The target is a Nif11 domain-containing protein from Pseudomonadota.

Target sequence: MESLLEELAQRWSDIFAALARGDDVPIARRLRTEGMMEAAVLVSAATREELDAAMDAQYTQVNGRAIGDEFDADWREFFPFPQIPAMGQRAPVFPSTRD

Starting nanobody, numbered sequentially along its chain: QVQLVESGGGLVQAGGSLRLSCAASGRTSSTKAMGWFRQAPGKEREIVGAIRLSDGSTYYADSVRGRVTISRDYAQNTVYLQMNSLKPEDTAVYYCAAANISSENFLLSKLFYAYWGQGTQVTVSS

Folding the sequences together gives this model.
């Protein structure tokens, strides 16, 4: 368990650092990390809340602000677990006028 | 966000006592746990102990067993680390840290803590 969290923390930190520099993060890298988060919950190694808190700790260390301060307090509505928030502050996706 | 400021460090002789303080300010309403960590030169930062703010439960590393006590004031904006029977191996920079969730699985893991103070030096002379 602790080694899984250490690996996730490294991966989260790397993703957030790249995004903070304005670099793209390949979708495969995010999907693999998100898959590890799902697996941790599946085997009861951590709860979603625990993983979100550890991820937020890495985000905060990289960006100086918590995810909820950057995006919104209810950010998981826009990035359902296990999605890793990929961008800084922006308008939420909303239903378009399309039919 | 949350700012943490440690104080109370200094030079103390072996066998002595020292009380460290951590003042929390800013948006502290979401803080659920506070931890004390230390880092000796050339070593990784390690847990000393933690307090869950909801019920005041405290947890301690084996390396300090029976020698430290974590407490908090009535407003829960300041936590203390009382250290007794200090040994030269307790010499380190001591850090206060805050987490927005408490969990028995991770309360003693540094990876759980989002906010950190700048540290206060404790030096124990022999």
């Amino acid at each position: 368990m602790e080694s899984l969290l250490e690996e996730l923390a490294q991966r989260w930190s790397d993703i957030f650092a790249a995004l903070a520099r304005g670099d793209d993060v390949p979708i495969a890298r995010r999907l693999r990390t998100e898959g590890m988060m799902e697996a941790a919950v599946l085997v009861s190694a951590a709860t979603r809340e625990e993983l979100d808190a550890a991820m937020d700790a890495q985000y905060t260390q990289v960006n100086g602000r918590a995810i909820g301060d950057e995006f919104d307090a209810d950010w998981r509505e826009f990035f359902p677990f296990p999605q890793i928030p990929a961008m800084g502050q922006r308008a939420p996706v909303f239903p378009s006028t399309r039919d | 966000q949350v700012q943490l400021v440690e104080s109370g460090g200094g030079l103390v002789q072996a066998g002595g006592s020292l009380r460290l303080s951590c003042a929390a300010s800013g948006r502290t309403s979401s803080t659920k746990a506070m931890g004390w960590f230390r880092q000796a030169p050339g070593k990784e930062r390690e847990i000393v102990g933690a307090i869950r703010l909801s019920d005041g439960s405290t947890y301690y590393a084996d390396s300090v067993r029976g020698r430290v006590t974590i407490s908090r004031d009535y407003a829960q904006n300041t936590v203390y680390l009382q250290m007794n029977s200090l040994k030269p191996e307790d010499t380190a920079v001591y850090y206060c840290a805050a987490a927005n969730i408490s969990s028995e699985n991770f309360l003693l893991s540094k990876l759980f803590y989002a906010y950190w103070g700048q540290g206060t030096q404790v030096t124990v002379s022999s």

Every structure and binding effect here is computed and would need checking at the bench.

## Round 1

We begin in the binder's CDR3 loop with Ser103Asp+Phe106His+Tyr113Glu. Ser103 hydrogen-bonds to target Glu50, Phe106 rests against target Met1, Leu5, Ala46 and Glu50, and Tyr113's backbone bonds to target Gln61. The predicted call: much weaker binding. No reliable pose emerges, possibly because Asp103 puts one acid beside another. The starting design remains our baseline.

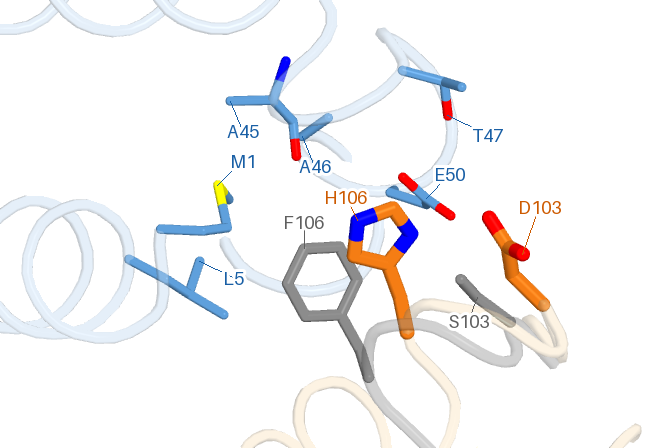
Phe106His+Ser103Asp overlaid on the earlier pose near target Leu5 and Glu50, with old side chains gray, new ones orange and target residues blue. The close-ups each come from a single predicted structure, whose polar contacts are dashed; the description keeps to bonds found in a majority of the models.

## Round 2

Tyr113Glu+Tyr115Phe changes the tyrosines that meet target Gln61 and Thr60, respectively. Bearing these mutations, the binder is predicted to bind far less strongly. It cannot be placed with confidence, and suspicion falls on Glu113, shared with the previous round.

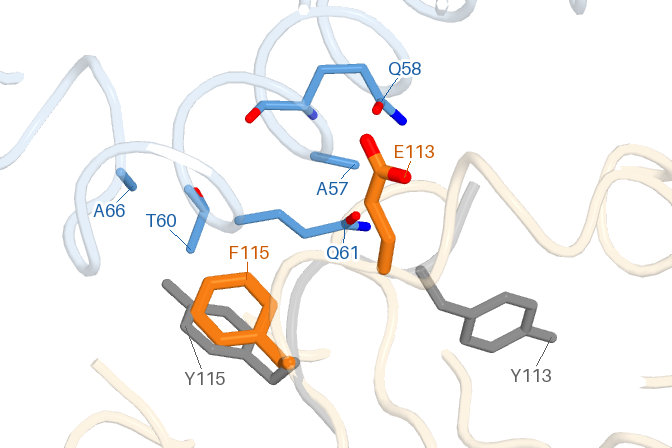
Tyr113Glu+Tyr115Phe overlaid on the earlier pose, beside target Thr60 and Gln61.

## Round 3

Now Ile101Met+Asn105Arg. Ile101 lies against target Glu49 and Ala53, while Asn105 only grazes target Glu50. Were the binder to take these on, we would expect improved binding.

Met101 extends its packing to Glu50. Arg105 forms a salt bridge with that glutamate and hydrogen-bonds to the target backbone at Ser44 and Ala45. A long, positive side chain plausibly suits this junction of loop and acidic helix, though either mutation could contribute. Both enter the baseline.

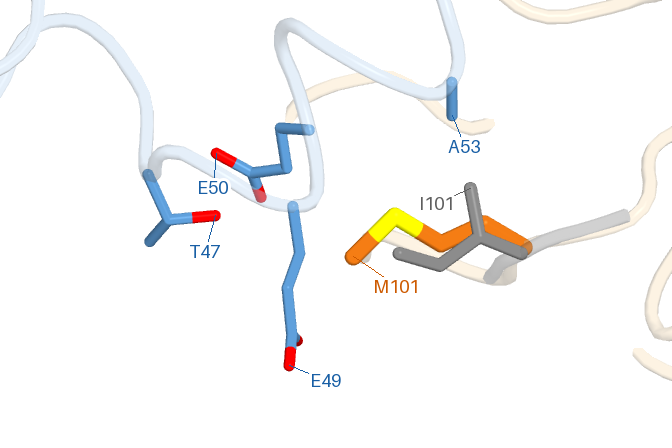
Ile101Met beside target Glu49, Glu50 and Ala53.

## Round 4

We look next at Arg105Glu+Tyr113Val, changing that arginine and the tyrosine bonded to target Gln61. The prediction: sharply reduced binding. Val113 keeps the backbone bond, but Glu105 sits near target Glu50, and binder Ser103 loses its bond there. Charge repulsion is a likely contributor.

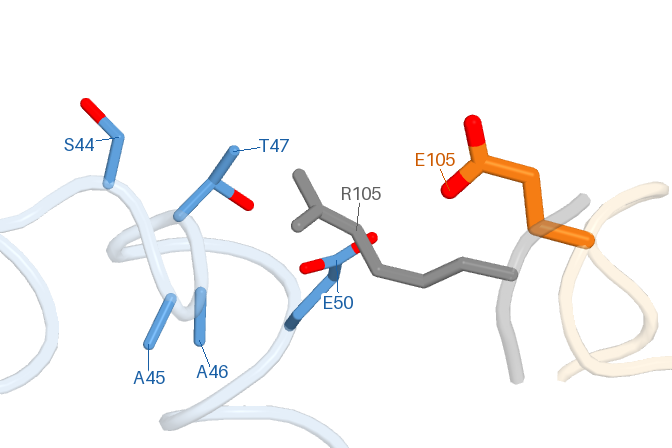
Arg105Glu beside target Ser44, Ala45 and Glu50.

## Round 5

Ala114Pro+Tyr115Phe alters two residues touching target Thr60, with Ala114 also reaching target Ala57. With this pair, the binder's modelled strength is about the same. Both replacements keep those contacts, suggesting that Tyr115's hydroxyl is dispensable. Neither is carried forward.

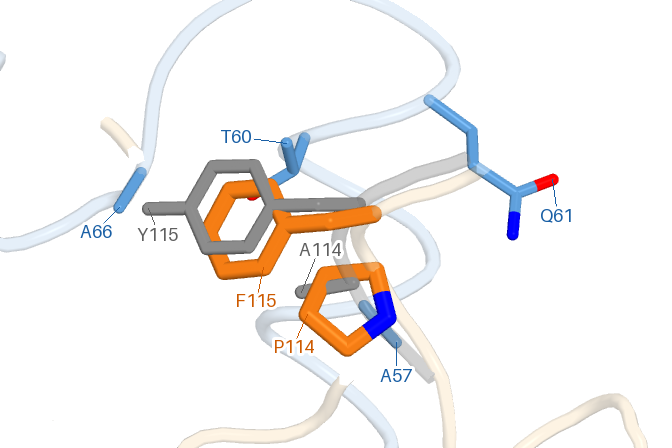
Ala114Pro+Tyr115Phe against target Ala57 and Thr60.

## Round 6

In Ala99Pro+Met101Ile, Ala99 has no steady partner, while Met101 covers target Glu49, Glu50 and Ala53. Were we to adopt both, the computed result would be weaker binding. Ile101 holds only Ala53, and binder Ser103 lets go of Glu50. Either the reduced packing or a proline-constrained loop could be responsible.

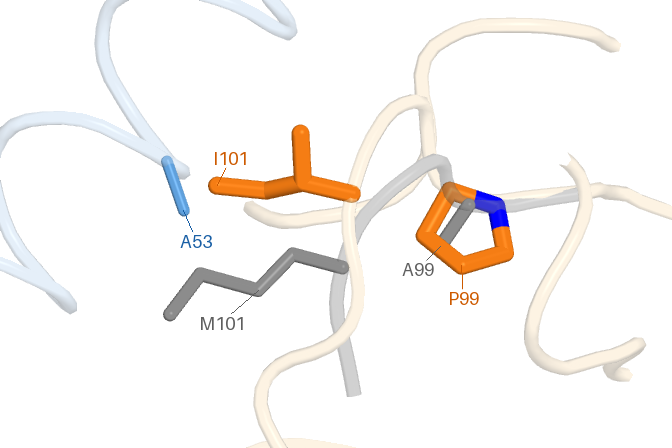
Met101Ile+Ala99Pro with target Ala53, the old binder overlaid on the new pose.

## Round 7

Consider Arg105Asn+Leu111Trp+Tyr113Leu. On the target, Arg105 pairs with Glu50, Leu111 touches Leu5, Glu6 and Ala9, and Tyr113 bonds to Gln61. The predicted call: reduced binding. Asn105 makes no lasting contact, Trp111 retains Leu5 and Ala9, and Leu113 keeps the backbone bond. Losing the salt bridge probably matters.

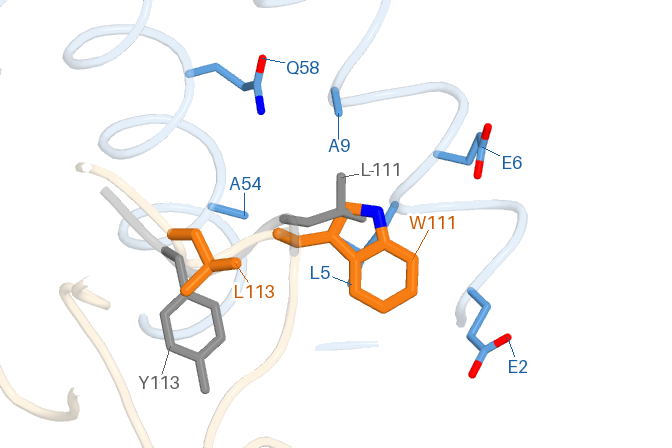
Leu111Trp+Tyr113Leu with target Leu5, Glu6 and Ala9.

## Round 8

Arg105Trp+Phe112Tyr replaces the salt-bridging arginine and a ring lying on target Glu50, Ala53 and Ala54. Carrying both, the binder is expected to bind far more weakly. There is no dependable pose to inspect, but the lost charge and a hydroxyl facing alanines are both plausible costs.

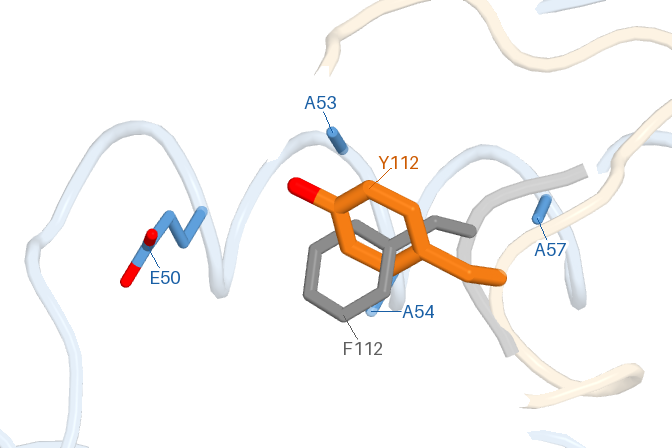
Phe112Tyr beside target Glu50, Ala53 and Ala54.

## Round 9

Phe112Trp+Ala114Gly changes that same ring and the alanine against target Ala57 and Thr60. Were the binder to take on both, predicted binding would hardly change. Trp112 reaches target Leu5 and bonds to Glu50's backbone, while Gly114 merely brushes the surface. Gains and losses may cancel, and the baseline stands.

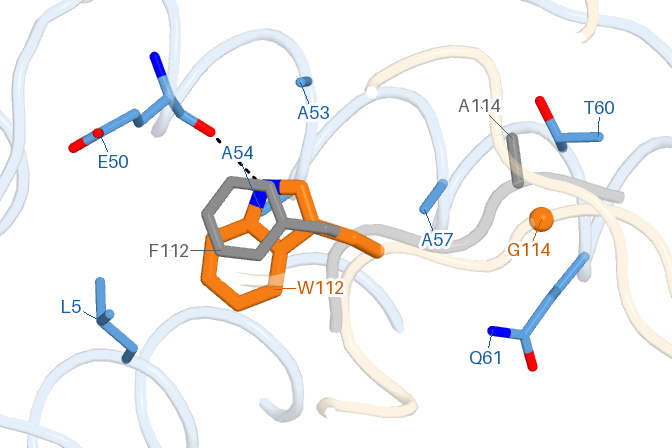
Phe112Trp+Ala114Gly with target Leu5, Glu50, Ala57 and Thr60.

## Round 10

We turn to Ala99Gly+Ser102Pro+Phe106Val. Of these residues, only Phe106 steadily touches the target, at Leu5 and Glu50. The computed verdict: enhanced binding.

Val106 keeps only Glu50, and neither Gly99 nor Pro102 finds a steady partner. Binder Arg105 gains packing against target Met1 and Glu50, but hydrogen bonds to target Ser44 and Glu50 are lost. The contacts don't clearly explain the gain, which may reflect loop shape. All three mutations join the baseline.

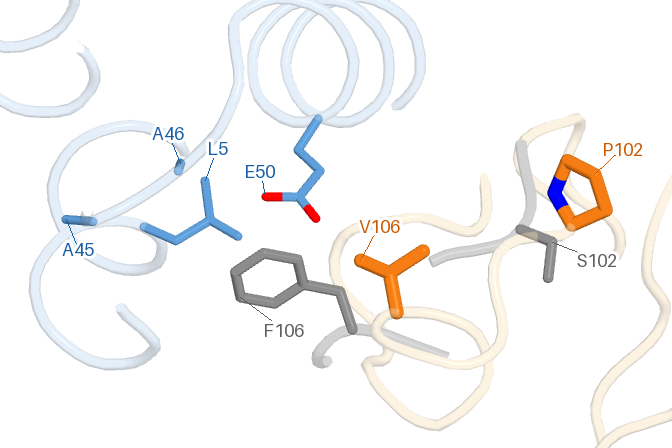
Phe106Val+Ser102Pro with target Leu5, Ala46 and Glu50.

## Round 11

Ser109His+Phe112Leu changes a serine with no stable contact and the ring now spanning target Leu5, Glu50, Ala53 and Ala54. Bearing these, the binder has much lower predicted affinity. Its placement is uncertain, though leucine may cover this patch less well than a ring.

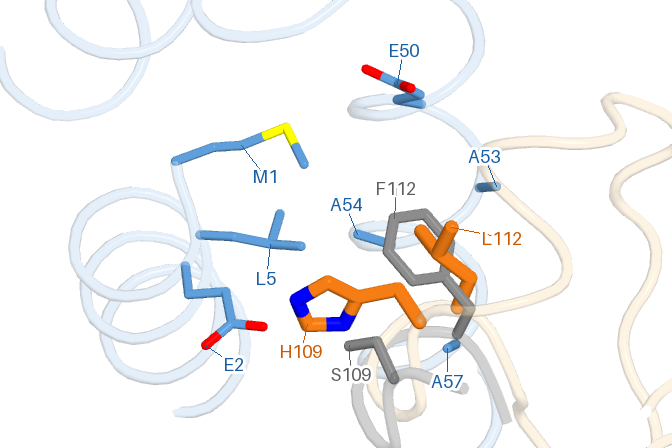
Phe112Leu+Ser109His with target Leu5, Glu50, Ala53 and Ala54.

## Round 12

Ser109Gln+Phe112Tyr+Tyr113Ser revisits those positions, along with the tyrosine at target Gln61. Were all three adopted, we would expect a large loss of binding. Again no trustworthy pose appears. Both Tyr112 variants fare badly, but neither isolates the hydroxyl's effect.

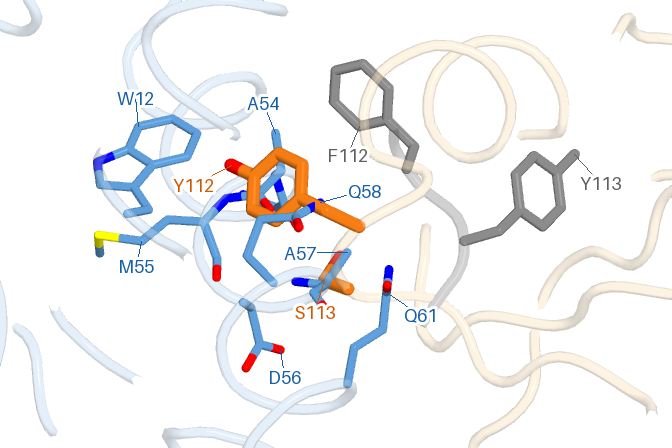
Phe112Tyr+Tyr113Ser overlaid on the earlier pose, near target Ala53, Ala54 and Gln61.

## Round 13

Here is Leu111Asn+Tyr113Met, where Leu111 leans on target Leu5 and Glu6, and Tyr113 bonds to target Gln61. The prediction: greatly reduced binding. Met113 preserves the backbone bond, but Asn111 only skims the target, and binder Met101 loses its packing. A polar amide probably suits the leucine and alanine patch poorly.

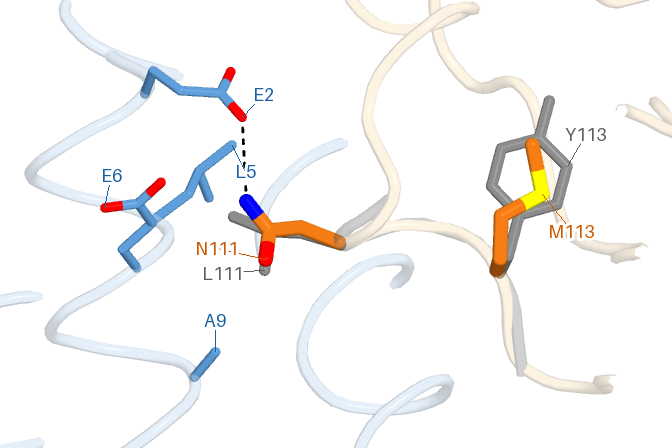
Leu111Asn+Tyr113Met with target Leu5, Glu6 and Ala9.

## Round 14

Met101Ile+Leu111Ile changes that same leucine and the methionine on target Glu49, Glu50 and Ala53. With these mutations, the binder is modelled to bind more strongly.

Ile111 nestles against target Leu5, Ala9 and Ala54, and its backbone bonds to target Gln58. Ile101 loses steady contact, but binder Pro102 now covers its former patch, and Ser103 regains its bond to target Glu50. That compensation may explain why Met101Ile is acceptable here, although it was part of a loss in round 6. Both mutations enter the baseline.

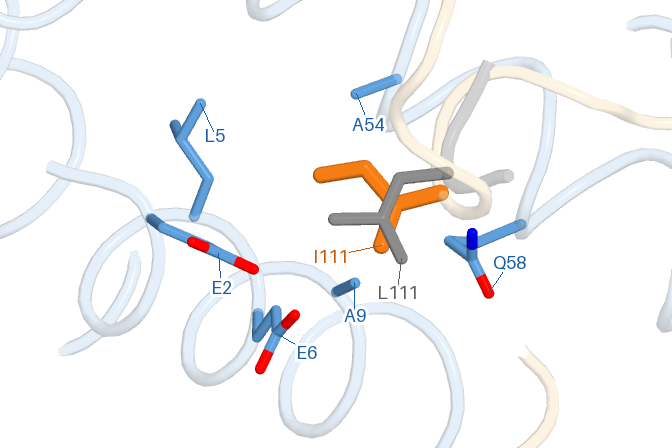
Leu111Ile among target Leu5, Ala9, Ala54 and Gln58.

## Round 15

Pro102Phe+Ile111Leu+Phe112Val alters the proline and isoleucine contacts just described, plus the ring on target Glu50, Ala53 and Ala54. Were the binder changed this way, predicted binding would fall steeply. Phe102 disengages, Leu111 lacks the Gln58 bond, and Val112 touches only Ala54. Binder Tyr113 also loses its bond to target Gln61, suggesting a poorly seated loop.

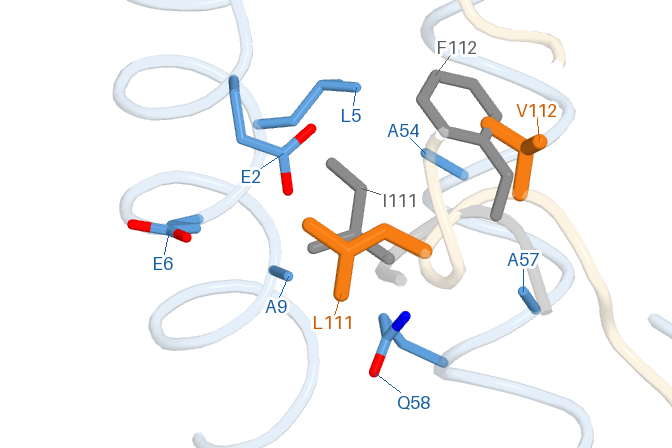
Ile111Leu+Phe112Val with target Leu5, Ala54 and Gln58.

## Round 16

Take Pro102Leu+Ser103Val. Pro102 sits on target Glu49, Glu50 and Ala53, and Ser103 bonds to Glu50. The computed call: far weaker binding. Leu102 has no persistent contact, and Val103, lacking a hydroxyl, scarcely reaches Glu50. Proline's bend and serine's hydrogen bond may both help this baseline.

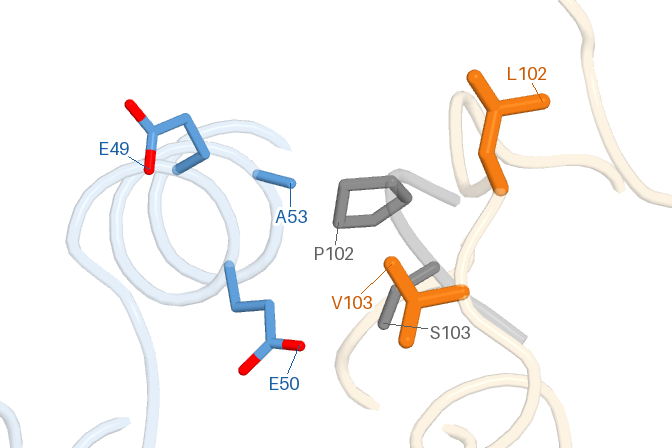
Pro102Leu+Ser103Val beside target Glu49, Glu50 and Ala53.

## Round 17

Pro102Glu+Arg105Ile+Tyr115His replaces that proline, the arginine holding target Ala45 and Glu50, and the tyrosine on target Thr60. So altered, the binder is predicted to bind far less tightly. No convincing pose results. Adding an acid while removing a positive charge probably works against this acidic surface.

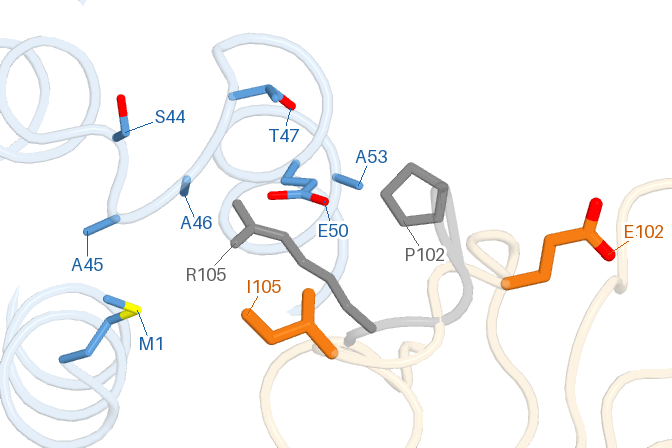
Arg105Ile+Pro102Glu with target Ala45, Glu50 and Ala53.

## Round 18

In Thr31Ser+Arg105Lys+Ile111Leu, CDR1's Thr31 has no steady contact. On the target, Arg105 holds Ala45 and Glu50, and Ile111 meets Leu5, Ala9, Ala54 and Gln58. Were the binder to take these on, the expected result would be weaker binding.

Lys105 keeps the salt bridge and touches target Met1, but lacks the Ala45 bond. Leu111 meets only target Leu5 and Glu6. Charge and hydrophobicity are conserved, so side-chain shape seems to matter too.

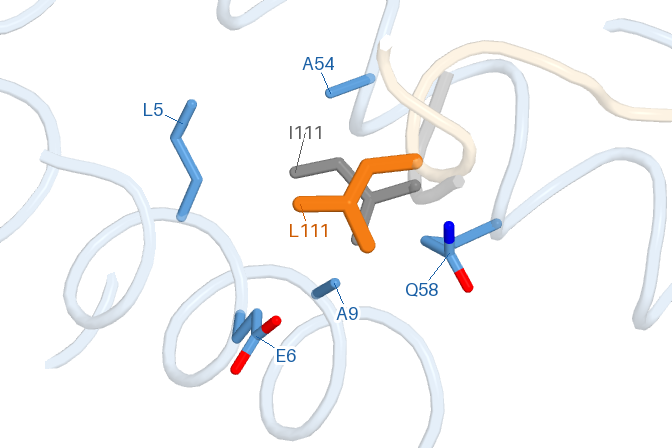
Ile111Leu with target Leu5, Glu6, Ala54 and Gln58.

## What the target wants

The best design is round 14's, predicted to bind far better than the start, with a moderately confident interface. It carries Ala99Gly+Ser102Pro+Asn105Arg+Phe106Val+Leu111Ile.

Final sequence: QVQLVESGGGLVQAGGSLRLSCAASGRTSSTKAMGWFRQAPGKEREIVGAIRLSDGSTYYADSVRGRVTISRDYAQNTVYLQMNSLKPEDTAVYYCAAGNIPSERVLLSKIFYAYWGQGTQVTVSS

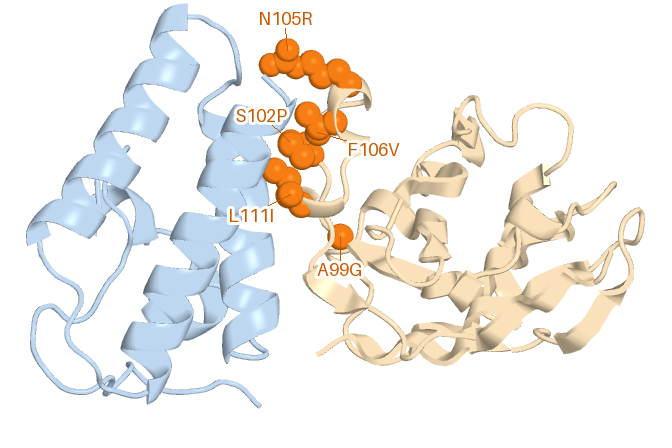
The final complex, with the target pale blue, the binder pale orange and side chains changed from the start as orange spheres.

CDR3 carries most of the interface, while binder Gln1 and Arg27 engage target Asp69. Around target Glu50, the predictions favor a compact Pro102, a hydrogen-bonding Ser103, a nonpolar Val106 and especially Arg105, which supplies both charge and a bond to the target backbone. Against target Leu5, Ala9, Ala53 and Ala54, they favor a branched, hydrophobic Ile111 and phenylalanine, or perhaps tryptophan, at 112. Binder positions 114 and 115, near target Thr60, look more forgiving. Tyr113 seems worth keeping: although its bond to target Gln61 uses the backbone, every variant replacing it fares worse.

No mutation is tested alone, so these preferences are inferences. With that caution, the predictions favor avoiding acids near target Glu50, a polar residue at binder position 111, tyrosine or smaller aliphatic residues at 112, and bulky replacements for Pro102.